# Side-chain substitutions in a minibinder against AIR synthase

Target, AIR synthase: MGFVGKMGKLATKELKKLLSCIKKDSRVIVPPLPGFDSGVHVLDKKCLVVSTDPCIGVPEKWFGWLLIHYAASDVALFGARPEFCTINLLGNSSTKPETFYNIMSQVCKAAEELKIAVVTGHTGTYQGLSTLLGVCTAYGTTEKEKLITPGGAKPKDHILCVKPVGLETAVNFALTHTTLAERLFGEVRTRELSELVTMQSCVKEALLLAEIGGVHAMHDATEGGLTAALNEMAEASKVGFEINFEKIQIKNEAKVLCKWFKLLDEQVLSMSSTGTVLAAVSPEAKDKVQKELHKKGIEASFLGIFTKKPRRILVKDGKETPFPEKPDDPYERILSGKL

Starting minibinder: MMTFDEFFELLETGDYFGYIAKINGVEYFAARNKKTKSFLLARADGKDLKIILDSDDEPISEEELVEYISSNPEIEDGKALAKQLLEKMKEDEQ

Modelled complex:
Amino acid sequence: MGFVGKMGKLATKELKKLLSCIKKDSRVIVPPLPGFDSGVHVLDKKCLVVSTDPCIGVPEKWFGWLLIHYAASDVALFGARPEFCTINLLGNSSTKPETFYNIMSQVCKAAEELKIAVVTGHTGTYQGLSTLLGVCTAYGTTEKEKLITPGGAKPKDHILCVKPVGLETAVNFALTHTTLAERLFGEVRTRELSELVTMQSCVKEALLLAEIGGVHAMHDATEGGLTAALNEMAEASKVGFEINFEKIQIKNEAKVLCKWFKLLDEQVLSMSSTGTVLAAVSPEAKDKVQKELHKKGIEASFLGIFTKKPRRILVKDGKETPFPEKPDDPYERILSGKL
Amino acid sequence: MMTFDEFFELLETGDYFGYIAKINGVEYFAARNKKTKSFLLARADGKDLKIILDSDDEPISEEELVEYISSNPEIEDGKALAKQLLEKMKEDEQ
Repeated sequence: MGFVGKMGKLATKELKKLLSCIKKDSRVIVPPLPGFDSGVHVLDKKCLVVSTDPCIGVPEKWFGWLLIHYAASDVALFGARPEFCTINLLGNSSTKPETFYNIMSQVCKAAEELKIAVVTGHTGTYQGLSTLLGVCTAYGTTEKEKLITPGGAKPKDHILCVKPVGLETAVNFALTHTTLAERLFGEVRTRELSELVTMQSCVKEALLLAEIGGVHAMHDATEGGLTAALNEMAEASKVGFEINFEKIQIKNEAKVLCKWFKLLDEQVLSMSSTGTVLAAVSPEAKDKVQKELHKKGIEASFLGIFTKKPRRILVKDGKETPFPEKPDDPYERILSGKL
Repeated sequence: MMTFDEFFELLETGDYFGYIAKINGVEYFAARNKKTKSFLLARADGKDLKIILDSDDEPISEEELVEYISSNPEIEDGKALAKQLLEKMKEDEQ
């Protein structure tokens, strides 16, 4: 079984309503907020950064690896090394014990690579589930002054995009609709794409950016792509932005999908891109960040600048237009098997 | 047997809805004529498509499709395949 399409996130207004019943607590530094994938609370003289994230609708071969890395990436995006996790695996009536064993083997390998300790968890089978569901909670500590959130962007910060847009969508297409992918991309490129699932983690990239310094905000481009992530950063930071469409690096195979599915620019901007990181980089750190990423062979581009005025502007072919307010993510359409 | 190019040429006419489904690692390709309601189902077979069902430009109902696909011995899990295809087809016919 390949990748299954995503249904999307709750709208910001609905999410705010859901969160409104949560009482404030002075020990919580970063409470649950729309667009914040991790929370933060005090732990002695440090901050504990924690995220919980589902894993669903992915191939069994990659399930345990993605389960860890989805949650670990959220912790790293807040500037903390993920150190510990919990694992919850919920099978359906068709889930065999061998499936749990295979997934846990993957979890243990991924955790070892990341130096994450698995602290606790649960497994079980439930007749009400249509498919296997995993939930990972990951956490680590950092100093308060090293904390990075989506809300730290400042006017004049450069907007950095690390790794191409559409990489996740292209990889998942190649693993899900392999025969069509081979016709569209060729057999060699399709095979190479299928090996890039690990690019859907941003632990390495987020930690590097946090270590370099001068990164005021970070956020990844998951469901809803750049559209969701940039709007969330701008809202959280109370800034505007201007980006240049032509500076967006799009994975070549994702460009092929855009053409074949006749995607609109709004859909290209919204393409699910898990593993791709947006960062607000101070003007003073721009050159150092660019140099360090280059030295590590990490593909990245500067898309534009955050601005004091709250307008959100897309420039394409020299023309300024309003940046889309709502994502129109083509991921489900692309993965659906509807041609 | 047909080629993938022949299959996609059908889709490029604009007269067909096209579908892909994958069951137990096996890929299936289908086309539903928008007007005539004829149906073509093929299984990926190396670099070509093996035709499993072709209604030869004659209409075939959804109920008939389910029966053919579910009971077809060349399809390992025909009930699962029929379910996937019907879900996609109902969305297009709304």

The target site combines a mostly helical stretch from L175 to R183, the nearby W260, and the chain end, G337 to L339. The binder lays its first helix against this surface, pairs its first strand with the target's terminal backbone, and reaches target K338 with its third helix. All structures and binding effects here come from computation, not measurement.

Every substitution is in the binder. Each round is built on, and compared with, the working design, meaning the best one so far.

## Round 1

Q: What does F4->L/K83->E do?

A: It is predicted to strengthen binding, and both substitutions are kept. L4 rests against target T179 and R183 as F4 did, while position 83 makes no lasting contact. Elsewhere, binder F8 gains target L339, and binder K88 and D92 lose target K338. Neither substitution can be credited alone.

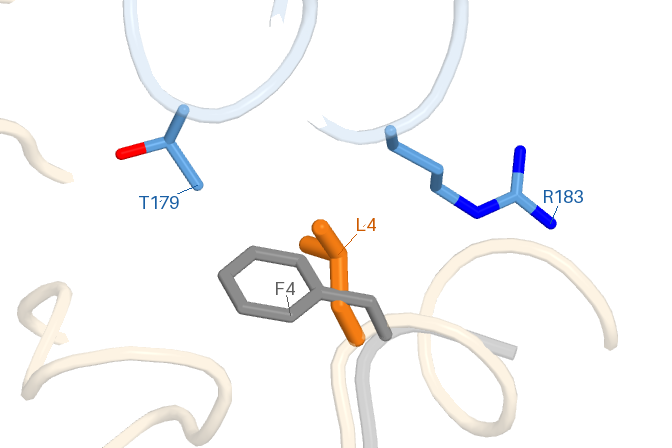
F4->L beside target T179 and R183, with the old side chain gray, the new one orange and target residues blue. The close-ups each come from a single predicted structure, whose polar contacts are dashed; the text follows the consensus of the predictions, so the two can differ.

## Round 2

Q: How does F8->Y/K88->M fare?

A: This variant is a poorer predicted binder and is dropped. Y8 keeps target L180, R183 and W260 but loses L339. M88 trades a hydrogen bond to the target's S336 backbone for contacts with G337 and K338.

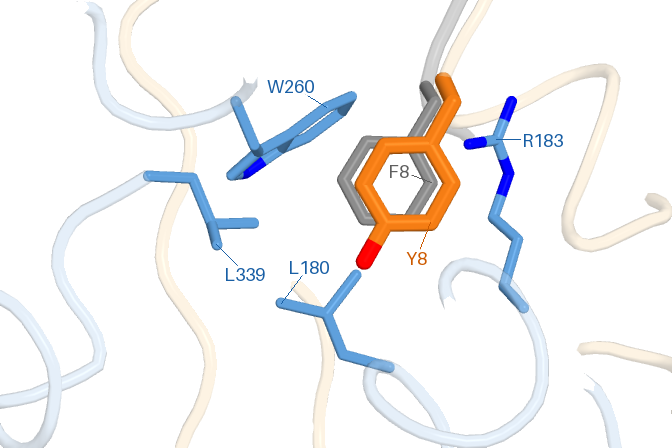
F8->Y with target L180, R183, W260 and L339.

## Round 3

Q: What follows from D5->W/F29->S?

A: The pair is predicted to be very damaging and is rejected. No reliable bound arrangement emerges. Losing D5's salt bridge to target R183, or F29's packing against target T179, could be responsible.

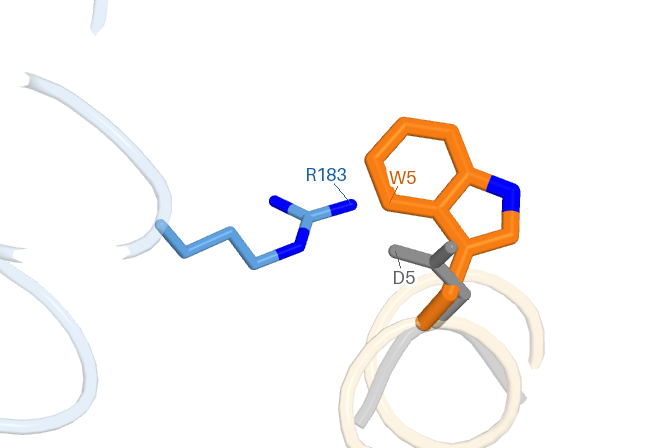
D5->W near target R183, overlaid on the earlier design's pose.

## Round 4

Q: What is the effect of F8->Y/S38->A/Y68->L?

A: It is predicted to weaken binding greatly, so the working design stands. The modelled complex becomes uncertain. Only position 8 had regular target contacts, so changes at 38 and 68 might act through the binder's own fold.

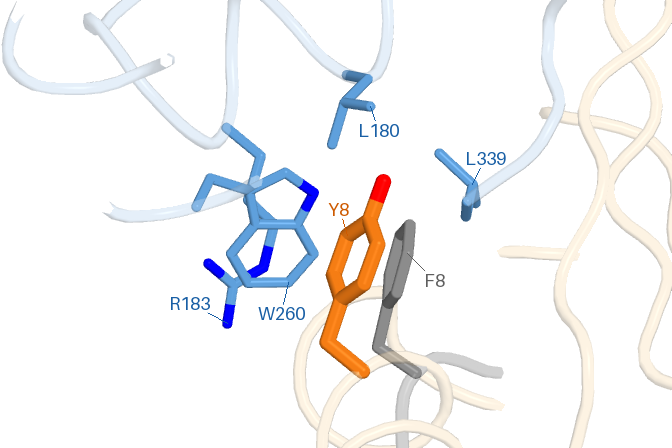
F8->Y among target L180, R183, W260 and L339.

## Round 5

Q: How does F8->Y/I20->F compare?

A: It is a better predicted binder and becomes the working design. F20 preserves the backbone hydrogen bond to target G337 and contacts with H177 and L339, giving up L180 while adding packing against T176 and G337. Y8 touches target L180, W260 and L339. Since Y8 also appeared in two poorer variants, the broad ring at 20 plausibly helps, though it is not tested alone.

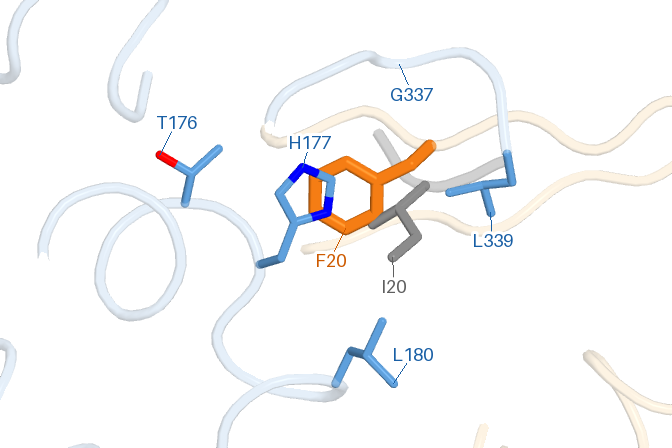
I20->F with target T176, H177, L180, G337 and L339.

## Round 6

Q: What happens with F29->K/K88->Q?

A: Binding is predicted to diminish sharply, and neither is kept. The binder cannot be placed with confidence. F29 lay against target T179, and K88 against target G337 and K338. A charge may fit poorly where the nonpolar ring sat.

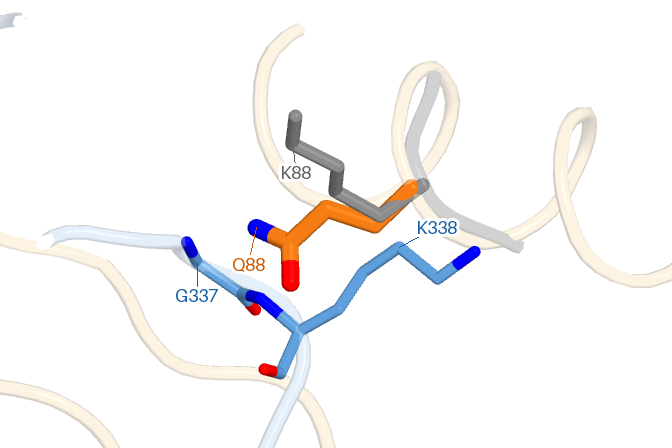
K88->Q near target G337 and K338, overlaid on the earlier design's pose.

## Round 7

Q: What comes of G46->A/D92->Q?

A: The pair is predicted to be roughly neutral and is not adopted. Loop position 46 only grazes target T179 either way. Q92 gives up a salt bridge to target K338, suggesting that this charge pair matters little.

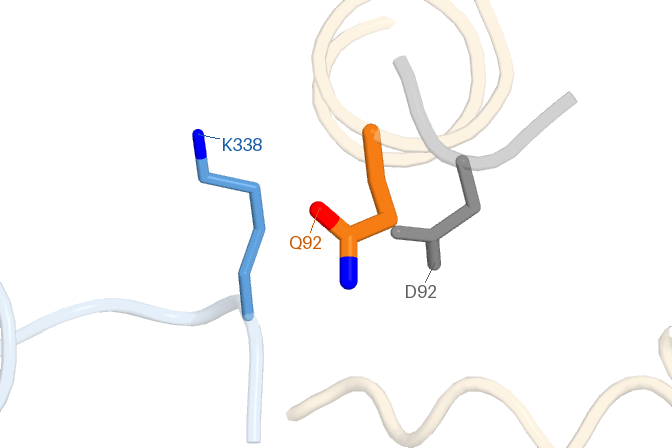
D92->Q beside target K338.

## Round 8

Q: How does D15->K/K79->E/K88->M turn out?

A: It is predicted to boost binding greatly, and all three carry forward. Positions 15, in a loop, and 79, in the third helix, have no persistent target contact. M88 lies against target G337 and K338, as K88 did, so the contacts do not explain the gain. Removing a positive charge beside K338 may help, although M88 was also in the poorer variant of round 2.

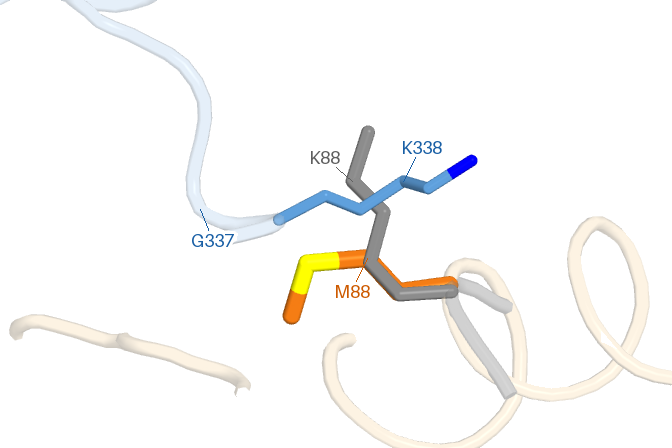
K88->M with target G337 and K338.

## Round 9

Q: What does Y19->L/F20->Q do?

A: It is predicted to weaken binding and is set aside. L19 still touches target K338. Q20 retains the strand pairing and hydrogen-bonds to the target's T176 backbone, but loses the ring's packing against T176 and G337. The new polar bond may not repay the loss of aromatic surface.

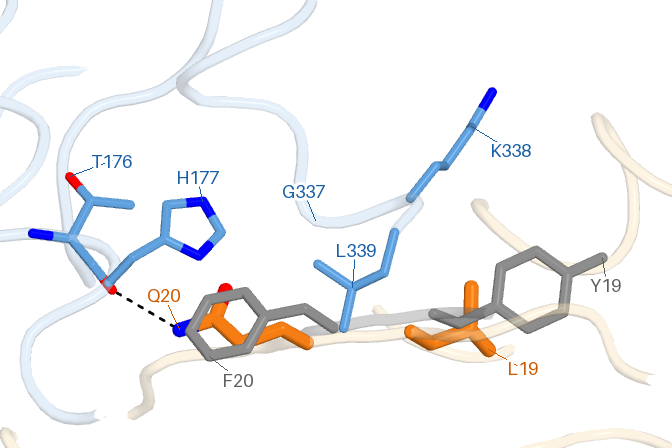
F20->Q and Y19->L with target T176, H177, G337, K338 and L339.

## Round 10

Q: Where does L11->K/K22->M/E91->H lead?

A: It gives a much poorer predicted binder, which is discarded. K11 brings a charge beside the target's nonpolar L339. M22 touches target T176 but cannot replace lysine's hydrogen bonds to the L175 backbone and T178. H91 loses the salt bridge to target K338. Any of these could contribute.

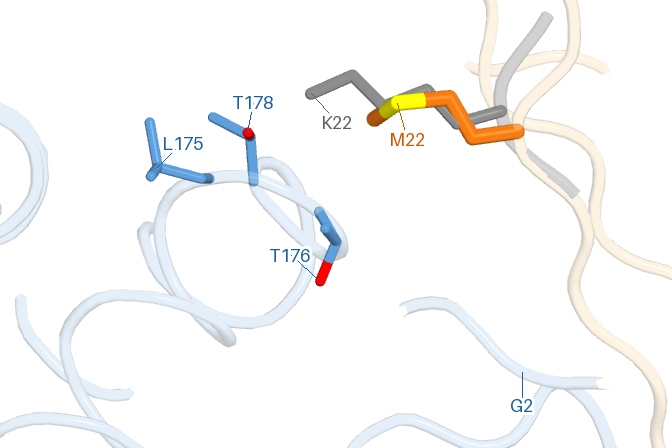
K22->M near target L175, T176 and T178.

## Round 11

Q: How does L11->V/A44->M fare?

A: The pair is predicted to be strongly deleterious and is not retained. L11 sat against target L339, whereas the shorter valine scarcely reaches it. Position 44 only brushes target T179 before and after. Binder L4 and F20 also lose contacts, suggesting a shift that a new salt bridge from binder E12 to target R183 does not offset.

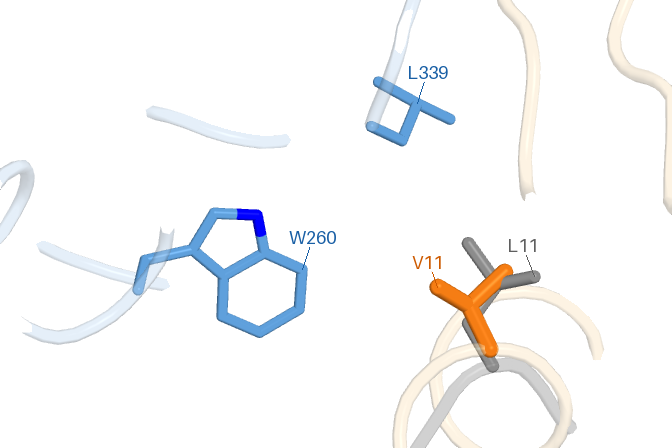
L11->V near target W260 and L339, with the old binder overlaid on the new pose.

## Round 12

Q: What results from L4->R/K22->L/E91->K?

A: Binding is predicted to weaken severely, leaving the working design unchanged. There is no dependable model of the complex. R4 and K91 would put positive charges near target R183 and K338, respectively, and L22 cannot make lysine's side-chain hydrogen bonds.

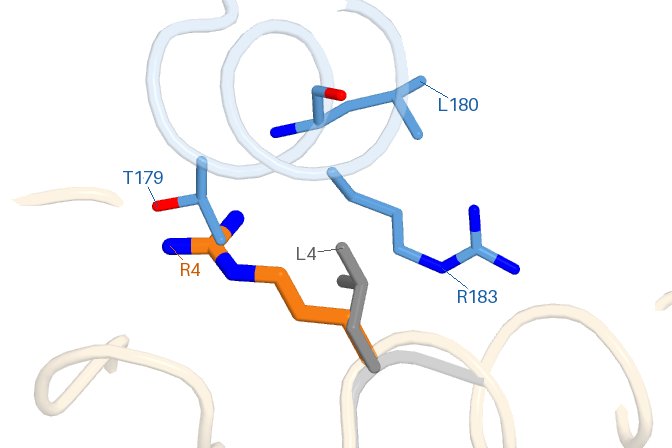
L4->R near target T179, L180 and R183, overlaid on the earlier design's pose.

## Round 13

Q: What is the effect of Y8->V/F20->S?

A: It is predicted to diminish binding greatly and is rejected. V8 touches target R183 and W260 but loses L180 and L339. S20 keeps the backbone pairing and hydrogen-bonds to target H177, yet packs only against L339. The smaller side chains probably leave the interface underfilled.

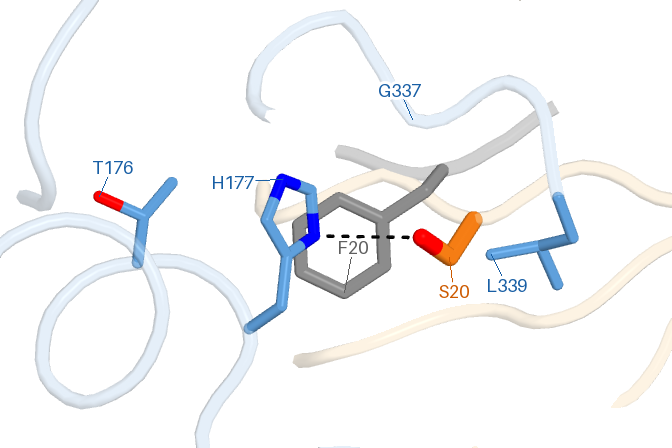
F20->S with target T176, H177, G337 and L339.

## Round 14

Q: How does L4->E/F29->S compare?

A: This is a far poorer predicted binder, and it is dropped. Its position on the target is unresolved. L4 and F29 both met target T179, and polar replacements may undo that packing, even though glutamate could in principle pair with target R183.

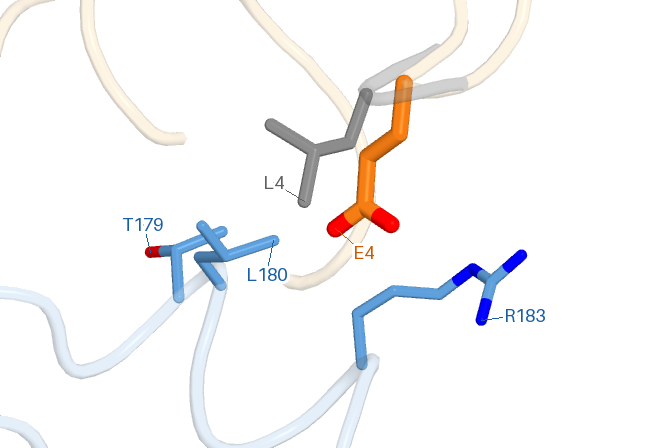
L4->E near target T179, L180 and R183, overlaid on the earlier design's pose.

## Round 15

Q: What happens with Y8->R/K22->R/D92->Q?

A: The combination is predicted to be highly damaging and is not kept. No convincing complex is found. R8 would bring charge to target L180, W260 and L339, while R22 may not match lysine's hydrogen-bond geometry. Q92 seems a less likely cause, given round 7.

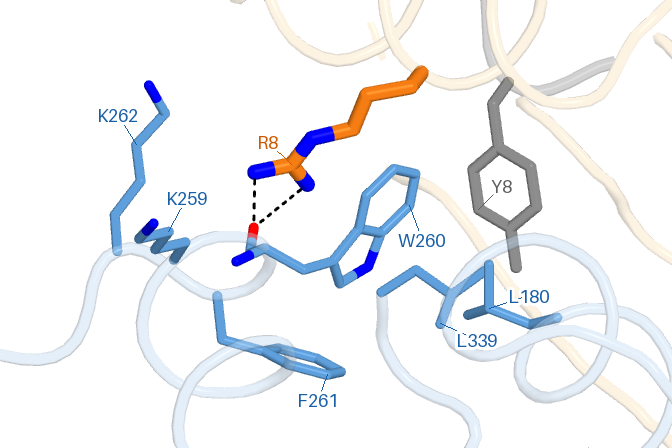
Y8->R with target residues including L180, W260 and L339.

## Round 16

Q: What follows from F20->I/S38->A/I60->M?

A: It is predicted to weaken binding markedly, so the working design stays. The binding geometry is uncertain. Position 20 loses its ring, but isoleucine was compatible with binding in earlier models, so the changes at 38 and 60, which had no stable target contacts, may also matter.

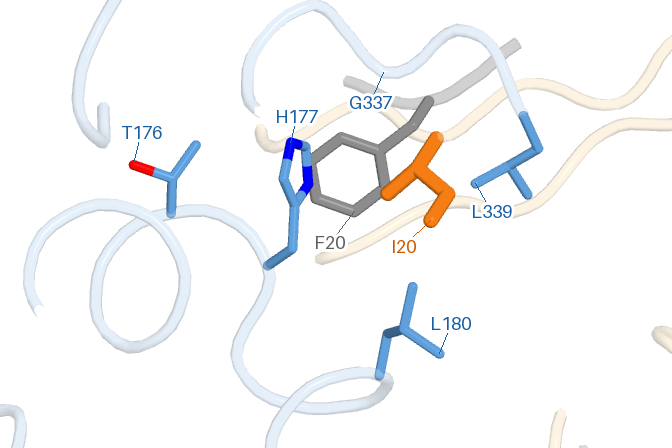
F20->I with target T176, H177, L180, G337 and L339.

## Round 17

Q: What does L4->M/F29->M do?

A: The pair is predicted to be very deleterious and is rejected. M4 keeps target T179 but loses L180 and R183, and M29 leaves T179. Binder Y8 shifts from target W260 and L339 toward T179 and R183. Shape appears to matter as well as nonpolar character.

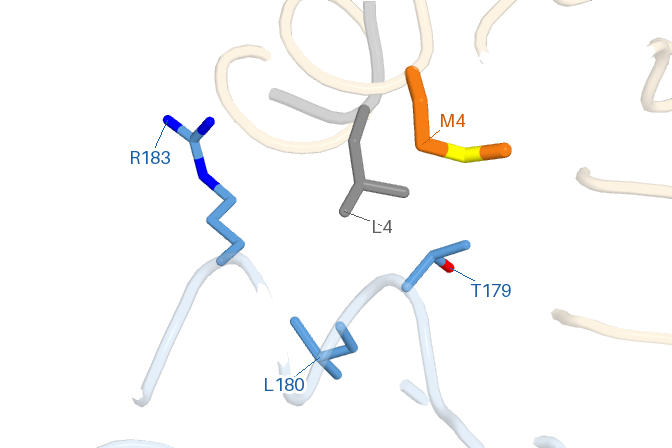
L4->M with target T179, L180 and R183.

## What this target wants

The best design comes from round 8 and carries F4->L/F8->Y/D15->K/I20->F/K79->E/K83->E/K88->M. It is a far better predicted binder than the start, with a confidently modelled interface.

Final sequence: MMTLDEFYELLETGKYFGYFAKINGVEYFAARNKKTKSFLLARADGKDLKIILDSDDEPISEEELVEYISSNPEIEDGEALAEQLLEMMKEDEQ

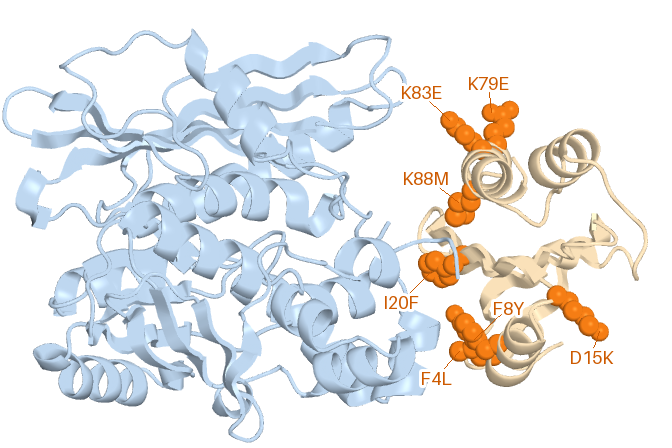
The final complex, with the target pale blue, the binder pale orange and substituted side chains as orange spheres.

The predictions favor a binder strand whose G18 and F20 backbones pair with target L339 and G337, with an aromatic ring at 20 covering T176 and H177. Binder L4, F7, Y8 and L11 form a largely nonpolar face against target L180, W260 and L339, while binder F29 covers target T179.

Polar contacts complete the modelled interface: binder K22 bonds to target L175 and T178, binder E27 to target T178 and T179, and binder E91 to target K338. Uncharged M88 fits beside that lysine, and binder D92 appears replaceable.

The predictions disfavor shrinking or charging the nonpolar face, putting polar side chains at 20, and replacing K22 or F29. Because every round combines substitutions, these preferences remain inferences about individual positions.